The antibody Fv covers a patch of Aquificales RuvA, a subunit of the Holliday junction branch migration complex, where short helices flank a glycine-containing loop. This surface mixes small polar and aliphatic side chains with a few charged ones.

Target sequence: MLEFIEGEVIESTESFAIIFSAGFGIKLYTPYKIHLGKSRIYTYLTFKDETFKLFGFRTSKERDLFIKLTNINGIGVKHAFSILANLSVDEIINSIENQDISLLTSVPGIGKKTAHRIVLELKGKIDFEDEHLIKDVLEALKELGFEKSKALPVVREVIKNTSDIQNIIKYSLQKLTEKS

Starting design: VH: DVQLQESGPSLVKPSQTLSLTCSVTGDYGDDDLWSWIRKFPGNRLEYMGYVDNDGDTFYNPSLKSRISITRDTSKNQYYLDLNSVTTEDTATYYCANGREGYWGQGTLVTVSA VL: DIVLTQSPATLSVTPGNSVSLSCRASQSVGLALHWYQQKSHESPRLLIKYANQRDSGIPSRFRGRGRGTRFRLSINSVETEDFGMYFCQQIYGDLSTFGGGTKLEIK

Backbone model:
């Protein structure tokens, strides 16, 4: 399976990019524009209806969410692309895990039934390694008296710079008590 | 394109039921919310409620048991019934496709003895 | 109820200049905000849906931006046909609400 392509993005629109790599110009269907120039694009190759399609994403998490979304009955590429174009990975995960139907329906093309199905099918099934770590940190902060919903943005920012759970808790506490 | 047109009486007496029809032409989406909105004298807008494609409804709590929104899919029409009207229900009534932001032309309904 | 507060209430502009209109929500509505133009005795005309998507046939001089609680409608190089009332609507939950409007007038 093709994990990513590294090369020079020479063309990009809201719906596709062309990356030049190893002498090949490779067209990738993307939910958003990708900056021109040197890039690594995470890929997902599909074969459906006698046609190959190569999808491209800025991060492996976005690609993995795309796959999870499109595997849901009634959820297609158009739905998944609209979600990824308009919500961050963190917003998508938080909406699903907190059952925030209204945030999902604020995305164009995502109605109530679609949003409920996404939450039903994916809640508790998003299994990124740092999501387990974030969950553990939030439980610890809850026991210290901090609401999970208020602590979550702080924890996500801290975890970008450290993977040690004791330090993540320490630095998150510092930020939460600064009231910034 | 979706087009919406309101029809019904322009004058209703207090304590009666105000009944309006919205006729819809064009394509009809699975997640569309078929809504009624009214504009009072003084230009304040109030969202009244909706009926969805499954026939499920939502009503503004301020209208509670006075409002009913129903539809007839065979005629591409949906309806507003507002019971026990008073002069304070005098407004321009719009039907609208709530998620897509398309409104009918509106119909003025006056509640007067 | 989610309260939408529009500012300014009235905005005077010379044609050819650019303006920005504000809509603020009392709580986050994500991207679920529409912008309308309404001229006297007309039904509302949809300009921008879902905060930033111009409706079909709307001139490129209209641009929406924002998410959450703060939204702006920009009109670059205002034309005489642009004068009128502008209002926002949130469609976040089941109960939609509307802003009080901004009147755009010639000066």
């Amino acid at each position: 399976m093709l994990e990513f392509i590294e090369g020079e993005v020479i063309e990009s629109t809201e719906s596709f990019a062309i990356i030049f790599s190893a002498g090949f110009g490779i067209k990738l269907y993307t939910p958003y524009k990708i900056h021109l120039g040197k890039s690594r694009i995470y890929t997902y190759l599909t074969f459906k209806d006698e046609t190959f399609k190569l999808f491209g994403f800025r991060t492996s998490k976005e690609r993995d969410l795309f796959i999870k979304l499109t595997n849901i009955n009634g959820i297609g590429v158009k739905h998944a692309f609209s979600i990824l174009a308009n919500l961050s990975v963190d917003e998508i995960i938080n909406s699903i895990e907190n059952q925030d139907i209204s945030l999902l329906t604020s995305v164009p093309g995502i109605g109530k039934k679609t949003a409920h199905r996404i939450v039903l099918e994916l809640k508790g099934k998003i299994d990124f390694e740092d999501e387990h770590l974030i969950k553990d940190v939030l439980e610890a902060l809850k026991e210290l008296g901090f609401e999970k919903s208020k602590a979550l943005p702080v924890v996500r920012e801290v975890i970008k710079n450290t993977s040690d759970i004791q330090n993540i808790i320490k630095y998150s506490l510092q930020k939460l008590t600064e009231k910034s | 394109d979706v087009q919406l047109q309101e029809s019904g009486p322009s004058l209703v007496k207090p304590s009666q039921t105000l009944s309006l029809t919205c006729s819809v032409t064009g394509d009809y989406g699975d997640d569309d919310l078929w809504s009624w909105i009214r504009k009072f004298p003084g230009n304040r807008l109030e969202y009244m409620g909706y009926v969805d494609n499954d026939g499920d409804t939502f009503y503004n709590p301020s209208l509670k048991s006075r409002i009913s929104i129903t539809r007839d899919t065979s005629k591409n029409q949906y309806y507003l019934d507002l019971n026990s009207v008073t002069t304070e229900d005098t407004a321009t009534y719009y039907c609208a496709n709530g998620r897509e932001g398309y409104w009918g032309q509106g119909t003025l309904v006056t509640v007067s003895a | 109820d989610i309260v939408l507060t529009q500012s300014p209430a009235t905005l005077s502009v010379t044609p050819g200049n650019s303006v920005s209109l504000s809509c603020r929500a009392s709580q986050s509505v994500g991207l679920a905000l529409h912008w309308y133009q309404q001229k006297s005795h007309e039904s509302p005309r949809l300009l921008i849906k879902y905060a930033n998507q111009r409706d079909s046939g709307i001139p490129s001089r209209f641009r929406g931006r924002g998410r959450g609680t703060r939204f702006r409608l920009s009109i670059n190089s205002v034309e005489t046909e642009d004068f009128g009332m502008y209002f926002c609507q949130q469609i976040y939950g089941d109960l939609s609400t509307f802003g009080g409007g901004t009147k755009l007038e010639i000066k």

Structures and binding changes alike are computed predictions, not lab measurements. Binder residues are marked HC (heavy chain) or LC (light chain), and numbering runs sequentially along each chain rather than by an antibody scheme. The starting design serves as the first lead.

Round 1 is LC Y50W, in CDR-L2. All told, the variant is predicted to bind about as well as the current lead, and it is not kept. Tryptophan lies against target S106, V107 and P108 just as tyrosine does. Nearby, LC Y92 picks up target S106 while LC Q53 loses P108, so the larger ring appears to redistribute the packing without a net gain.

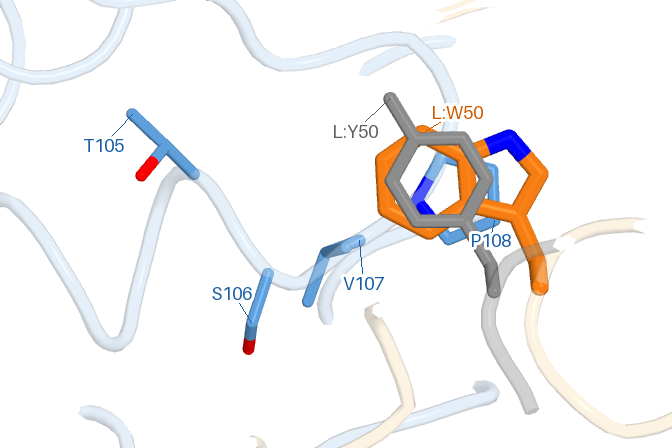
LC Y50W beside target T105, S106, V107 and P108, with the old side chain gray, the new one orange and the target's residues blue. Throughout, dashed lines are the polar contacts of just the one model drawn; only those that persist from model to model count as bonds in the text.

Round 2 is LC Q53V, also in CDR-L2. Relative to the current lead, it seems to disfavor complex formation in the prediction, and it is dropped. Glutamine rests on target P108, whereas the valine variant cannot be placed reliably on the target. Valine may be too short to reach the proline ring.

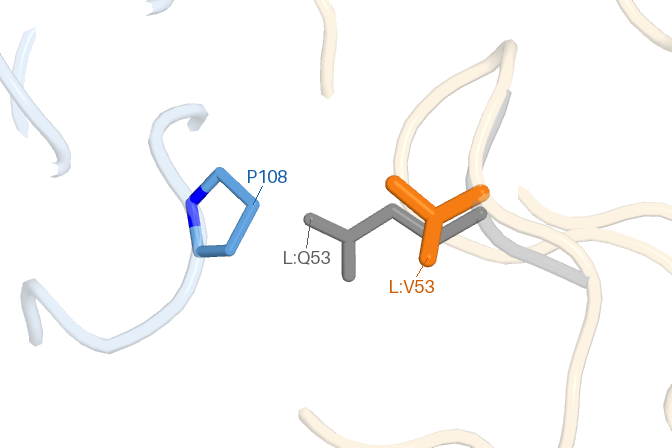
LC Q53V beside target P108.

Round 3 is LC V29Y, in CDR-L1. It weakens the computed association, so the current lead stands. Valine only grazes target S106, and the tyrosine variant has no dependable bound arrangement. The contacts do not explain the loss, though a bulky ring could disturb the loop's own shape.

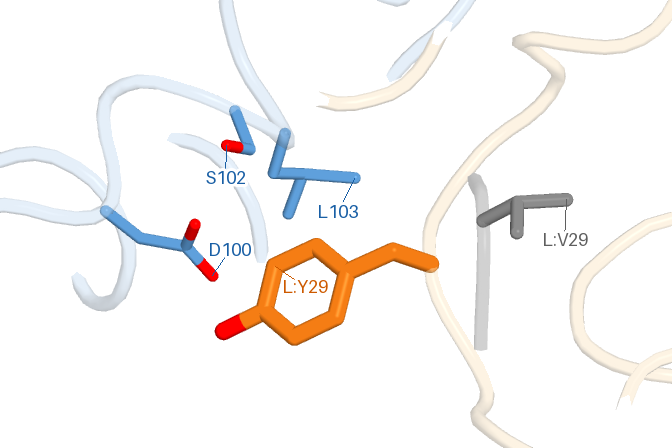
LC V29Y, laid onto the earlier design's pose, with target D100, S102 and L103.

Round 4, LC D94E in CDR-L3, is expected to weaken binding and is set aside. Aspartate forms a salt bridge with target K112; with glutamate, the binding geometry becomes uncertain. Since the charge is unchanged, the extra methylene probably matters, either by misplacing the carboxylate or by adding flexibility.

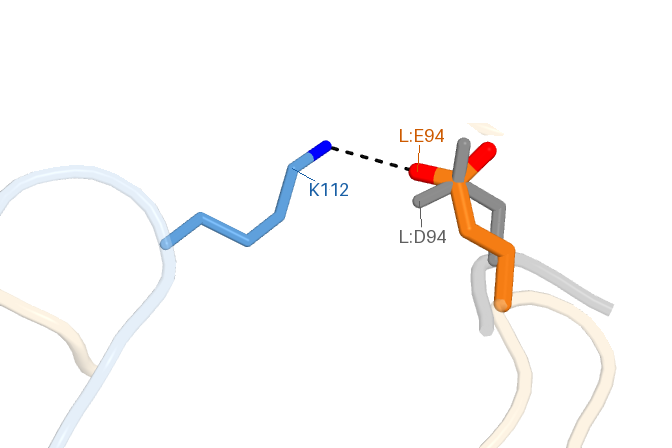
LC D94E beside target K112.

Round 5 is HC D31S, in CDR-H1. All told, this variant is predicted to bind more weakly, and it is not retained. Aspartate sits against target G111 and hydrogen-bonds to its backbone, while the serine variant yields no trustworthy complex. Serine can also form hydrogen bonds, but its shorter reach may fit this spot less well.

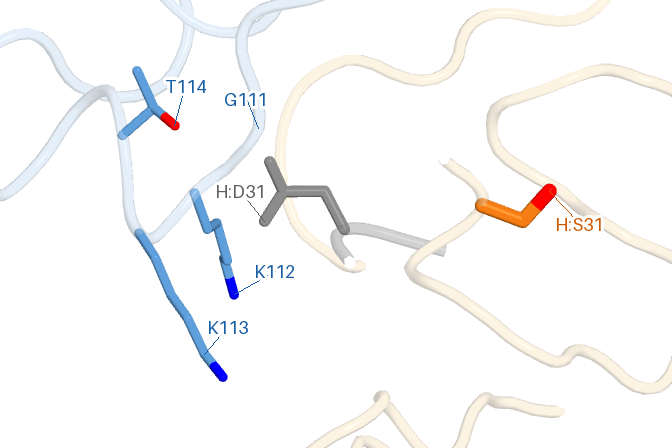
HC D31S, laid onto the earlier design's pose, with target G111, K112, K113 and T114.

Round 6 is LC D94Q. Relative to the current lead, it seems to strongly disfavor the modelled complex and is discarded. A neutral amide cannot replace the salt bridge to target K112, and the variant's placement is unresolved. Glutamine fares worse than the similarly sized glutamate, which suggests that negative charge and short length both count here.

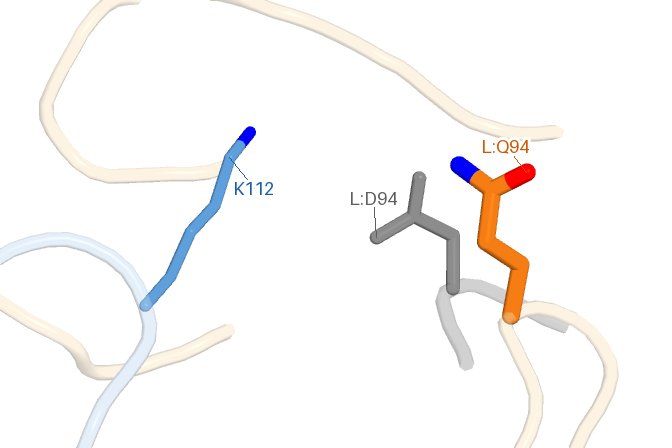
LC D94Q beside target K112.

Round 7 is LC Q53I. It leaves the predicted association essentially unaltered, so the current lead keeps its glutamine. Isoleucine takes over the contact with target P108. Read alongside the valine result, this suggests that reaching the proline matters more than polarity.

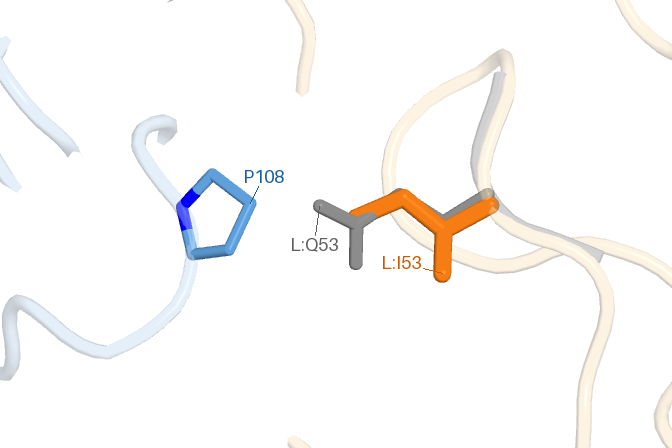
LC Q53I beside target P108.

Round 8, HC Y50A in CDR-H2, is expected to weaken binding greatly and is dropped. Tyrosine hydrogen-bonds to target K112, the lysine also held by LC D94. Alanine removes both hydroxyl and ring, and no reliable complex emerges. The cost could come from the missing hydrogen bond, from lost support for neighboring loops, or from both.

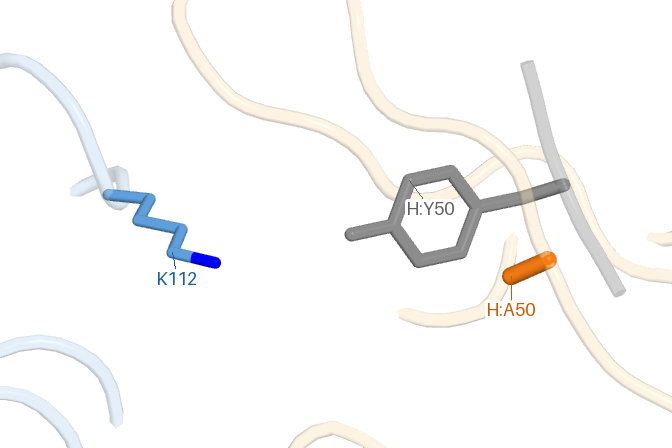
HC Y50A beside target K112.

Round 9 is HC D54Y, in the same loop. All told, the variant is computed to bind more weakly, and the current lead stays. Aspartate pairs with the positive charge of target K113, while the tyrosine variant finds no well-defined position. A large neutral ring is probably a poor substitute for that salt bridge.

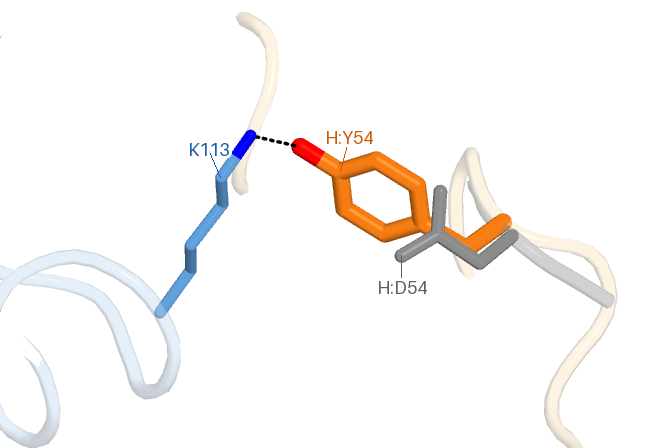
HC D54Y beside target K113.

Round 10 is LC G30Y, in CDR-L1. Relative to the current lead, it seems to favor complex formation in the prediction, and it is carried forward. Glycine only brushes target L103 and S106, whereas tyrosine settles against L103. The ring likely fills empty space and covers hydrophobic surface on the leucine. The same residue was unfavorable next door at LC 29, so the benefit appears specific to this position.

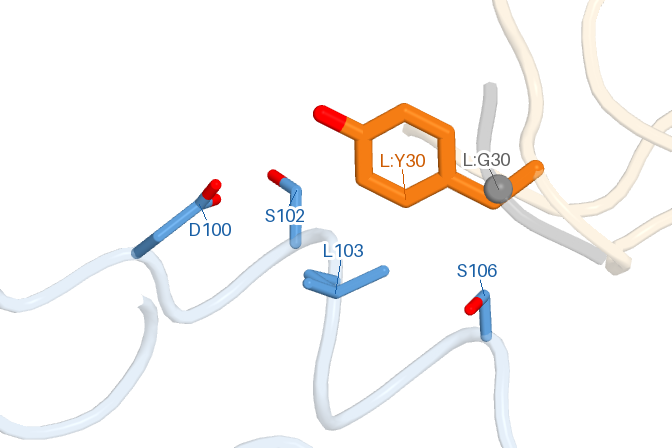
LC G30Y beside target D100, S102, L103 and S106.

Round 11 is LC Y50R. Relative to the current lead, which now carries LC Y30, it sharply weakens the predicted association and is discarded. Tyrosine covers target S106, V107 and P108; with arginine, the complex is too uncertain to read. Given that tryptophan is tolerated, this uncharged stretch seems to prefer an aromatic face to a flexible, charged side chain.

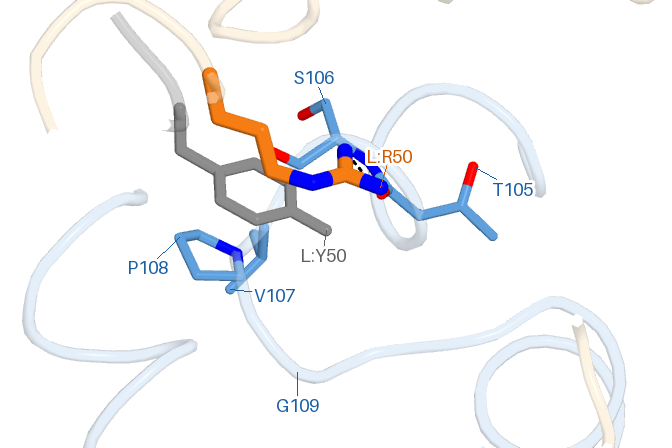
LC Y50R beside target T105, S106, V107, P108 and G109.

Round 12, HC D31N, is expected to leave binding about as it is and is not adopted. In the current lead, aspartate hydrogen-bonds to the backbone of target G111, K113 and T114 and to the T114 side chain, and it leans on G111 and K113. Asparagine holds no persistent contact, and HC R99 loses its hydrogen bond to the target I110 backbone. The contacts do not explain why this costs so little. Since serine is unfavorable, size and shape may matter more here than charge.

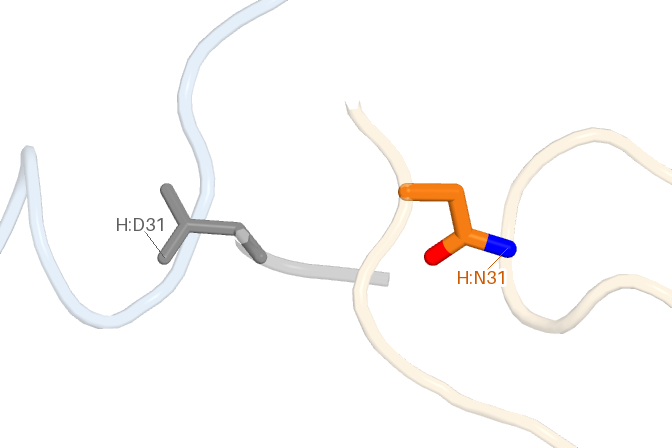
HC D31N, with the old binder laid onto the new pose and no target residue close enough to be drawn.

Round 13 is LC L31F, in CDR-L1. All told, the variant is predicted to bind more strongly, and it becomes the current lead. Leucine touches only target N86, whereas phenylalanine spans N86, L87, S106, V107 and P108. The broader ring plausibly fits the partly hydrophobic surface where helix and loop meet.

The surrounding contacts also rearrange. HC D31 now meets target I110, LC Y30 meets target E91, and LC Y92 hydrogen-bonds to target D100. In exchange, LC A32 and LC Y50 come off target S106, and LC Q53 comes off target P108.

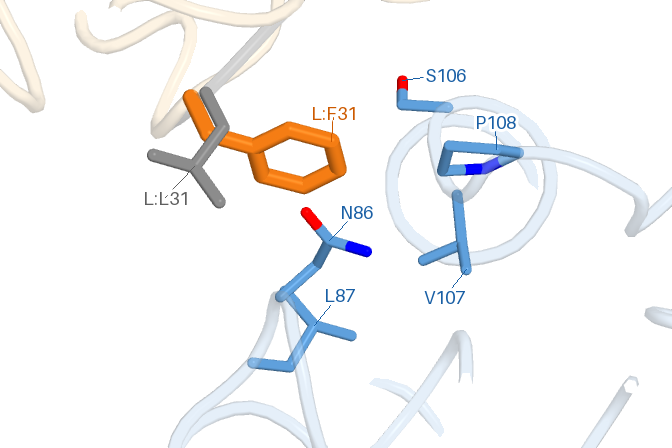
LC L31F, with the old binder laid onto the new pose, beside target N86, L87, S106, V107 and P108.

Round 14 is LC Y92D, in CDR-L3. Relative to the current lead, it seems to favor the modelled complex and is kept. Tyrosine hydrogen-bonds to target D100 and lies against S102 and L103. Aspartate instead hydrogen-bonds to S102, and the binder shifts on the target.

HC D31 gains hydrogen bonds to the backbone and side chain of target T114, and HC D52 gains a salt bridge to target K113. The hydrogen bond from HC Y50 to target K112 is lost, as is the packing of HC D31 on target I110 and of LC Y30 on target E91. The smaller side chain may help partly by letting the heavy chain seat better against the lysine-bearing helix.

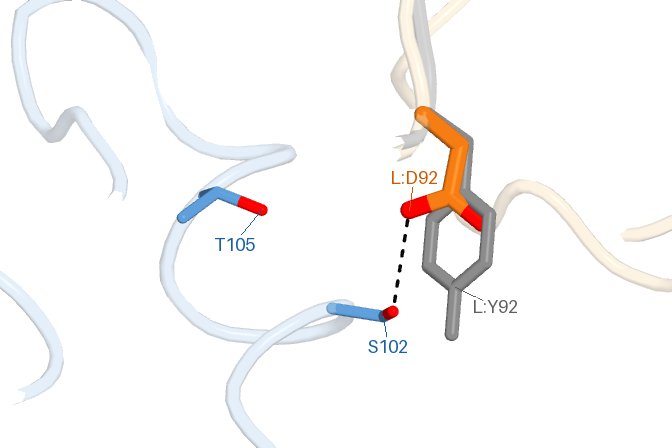
LC Y92D, with the old binder laid onto the new pose, beside target S102 and T105.

The best design overall is LC G30Y/L31F/Y92D with an unchanged heavy chain. Its predicted binding is far better than that of the starting design, and its interface is modelled with confidence.

Final design: VH: DVQLQESGPSLVKPSQTLSLTCSVTGDYGDDDLWSWIRKFPGNRLEYMGYVDNDGDTFYNPSLKSRISITRDTSKNQYYLDLNSVTTEDTATYYCANGREGYWGQGTLVTVSA VL: DIVLTQSPATLSVTPGNSVSLSCRASQSVYFALHWYQQKSHESPRLLIKYANQRDSGIPSRFRGRGRGTRFRLSINSVETEDFGMYFCQQIDGDLSTFGGGTKLEIK

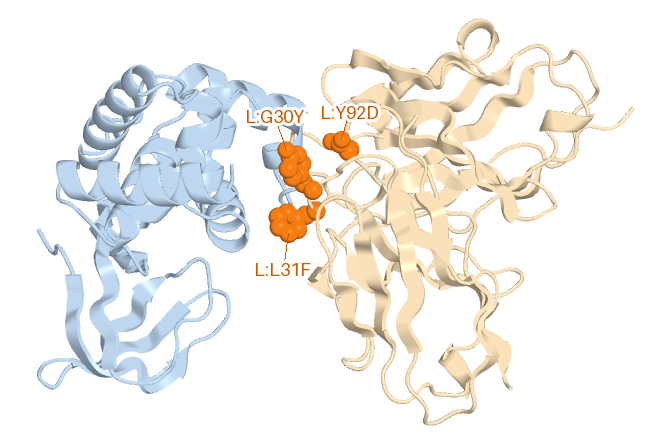
The whole final complex, with the target pale blue, the binder pale orange and the side chains of LC G30Y/L31F/Y92D as orange spheres.

Against this target, the predictions favor aromatic packing beside a cluster of short acidic side chains. The light chain supplies the rings: LC Y30 lies over target D100, S102 and L103 and hydrogen-bonds to D100, while tyrosine or tryptophan at LC 50 covers target S106, V107 and P108. Phenylalanine is preferred to leucine at LC 31, although it retains only its contact with target S106 in the final complex. At the edge, LC Q53 ends up hydrogen-bonded to target N86; isoleucine is tolerated there in the starting design.

Aspartate is favored at LC 94 for target K112, at HC 54 for target K113, and at LC 92 for target S102. HC 31, beside target G111 and T114, accepts aspartate or asparagine. Other contacts are present but untested by mutation: HC D52 and HC D56 also pair with target K113, HC R99 hydrogen-bonds to the backbone of target T105 and I110, and framework LC R67 pairs with target E91.

The predictions argue most strongly against glutamine at LC 94, arginine at LC 50 and alanine at HC 50, although the last was tested before that tyrosine lost its hydrogen bond. They also disfavor lengthening LC D94 to glutamate, shortening HC D31 to serine or LC Q53 to valine, and placing tyrosine at LC 29 or HC 54.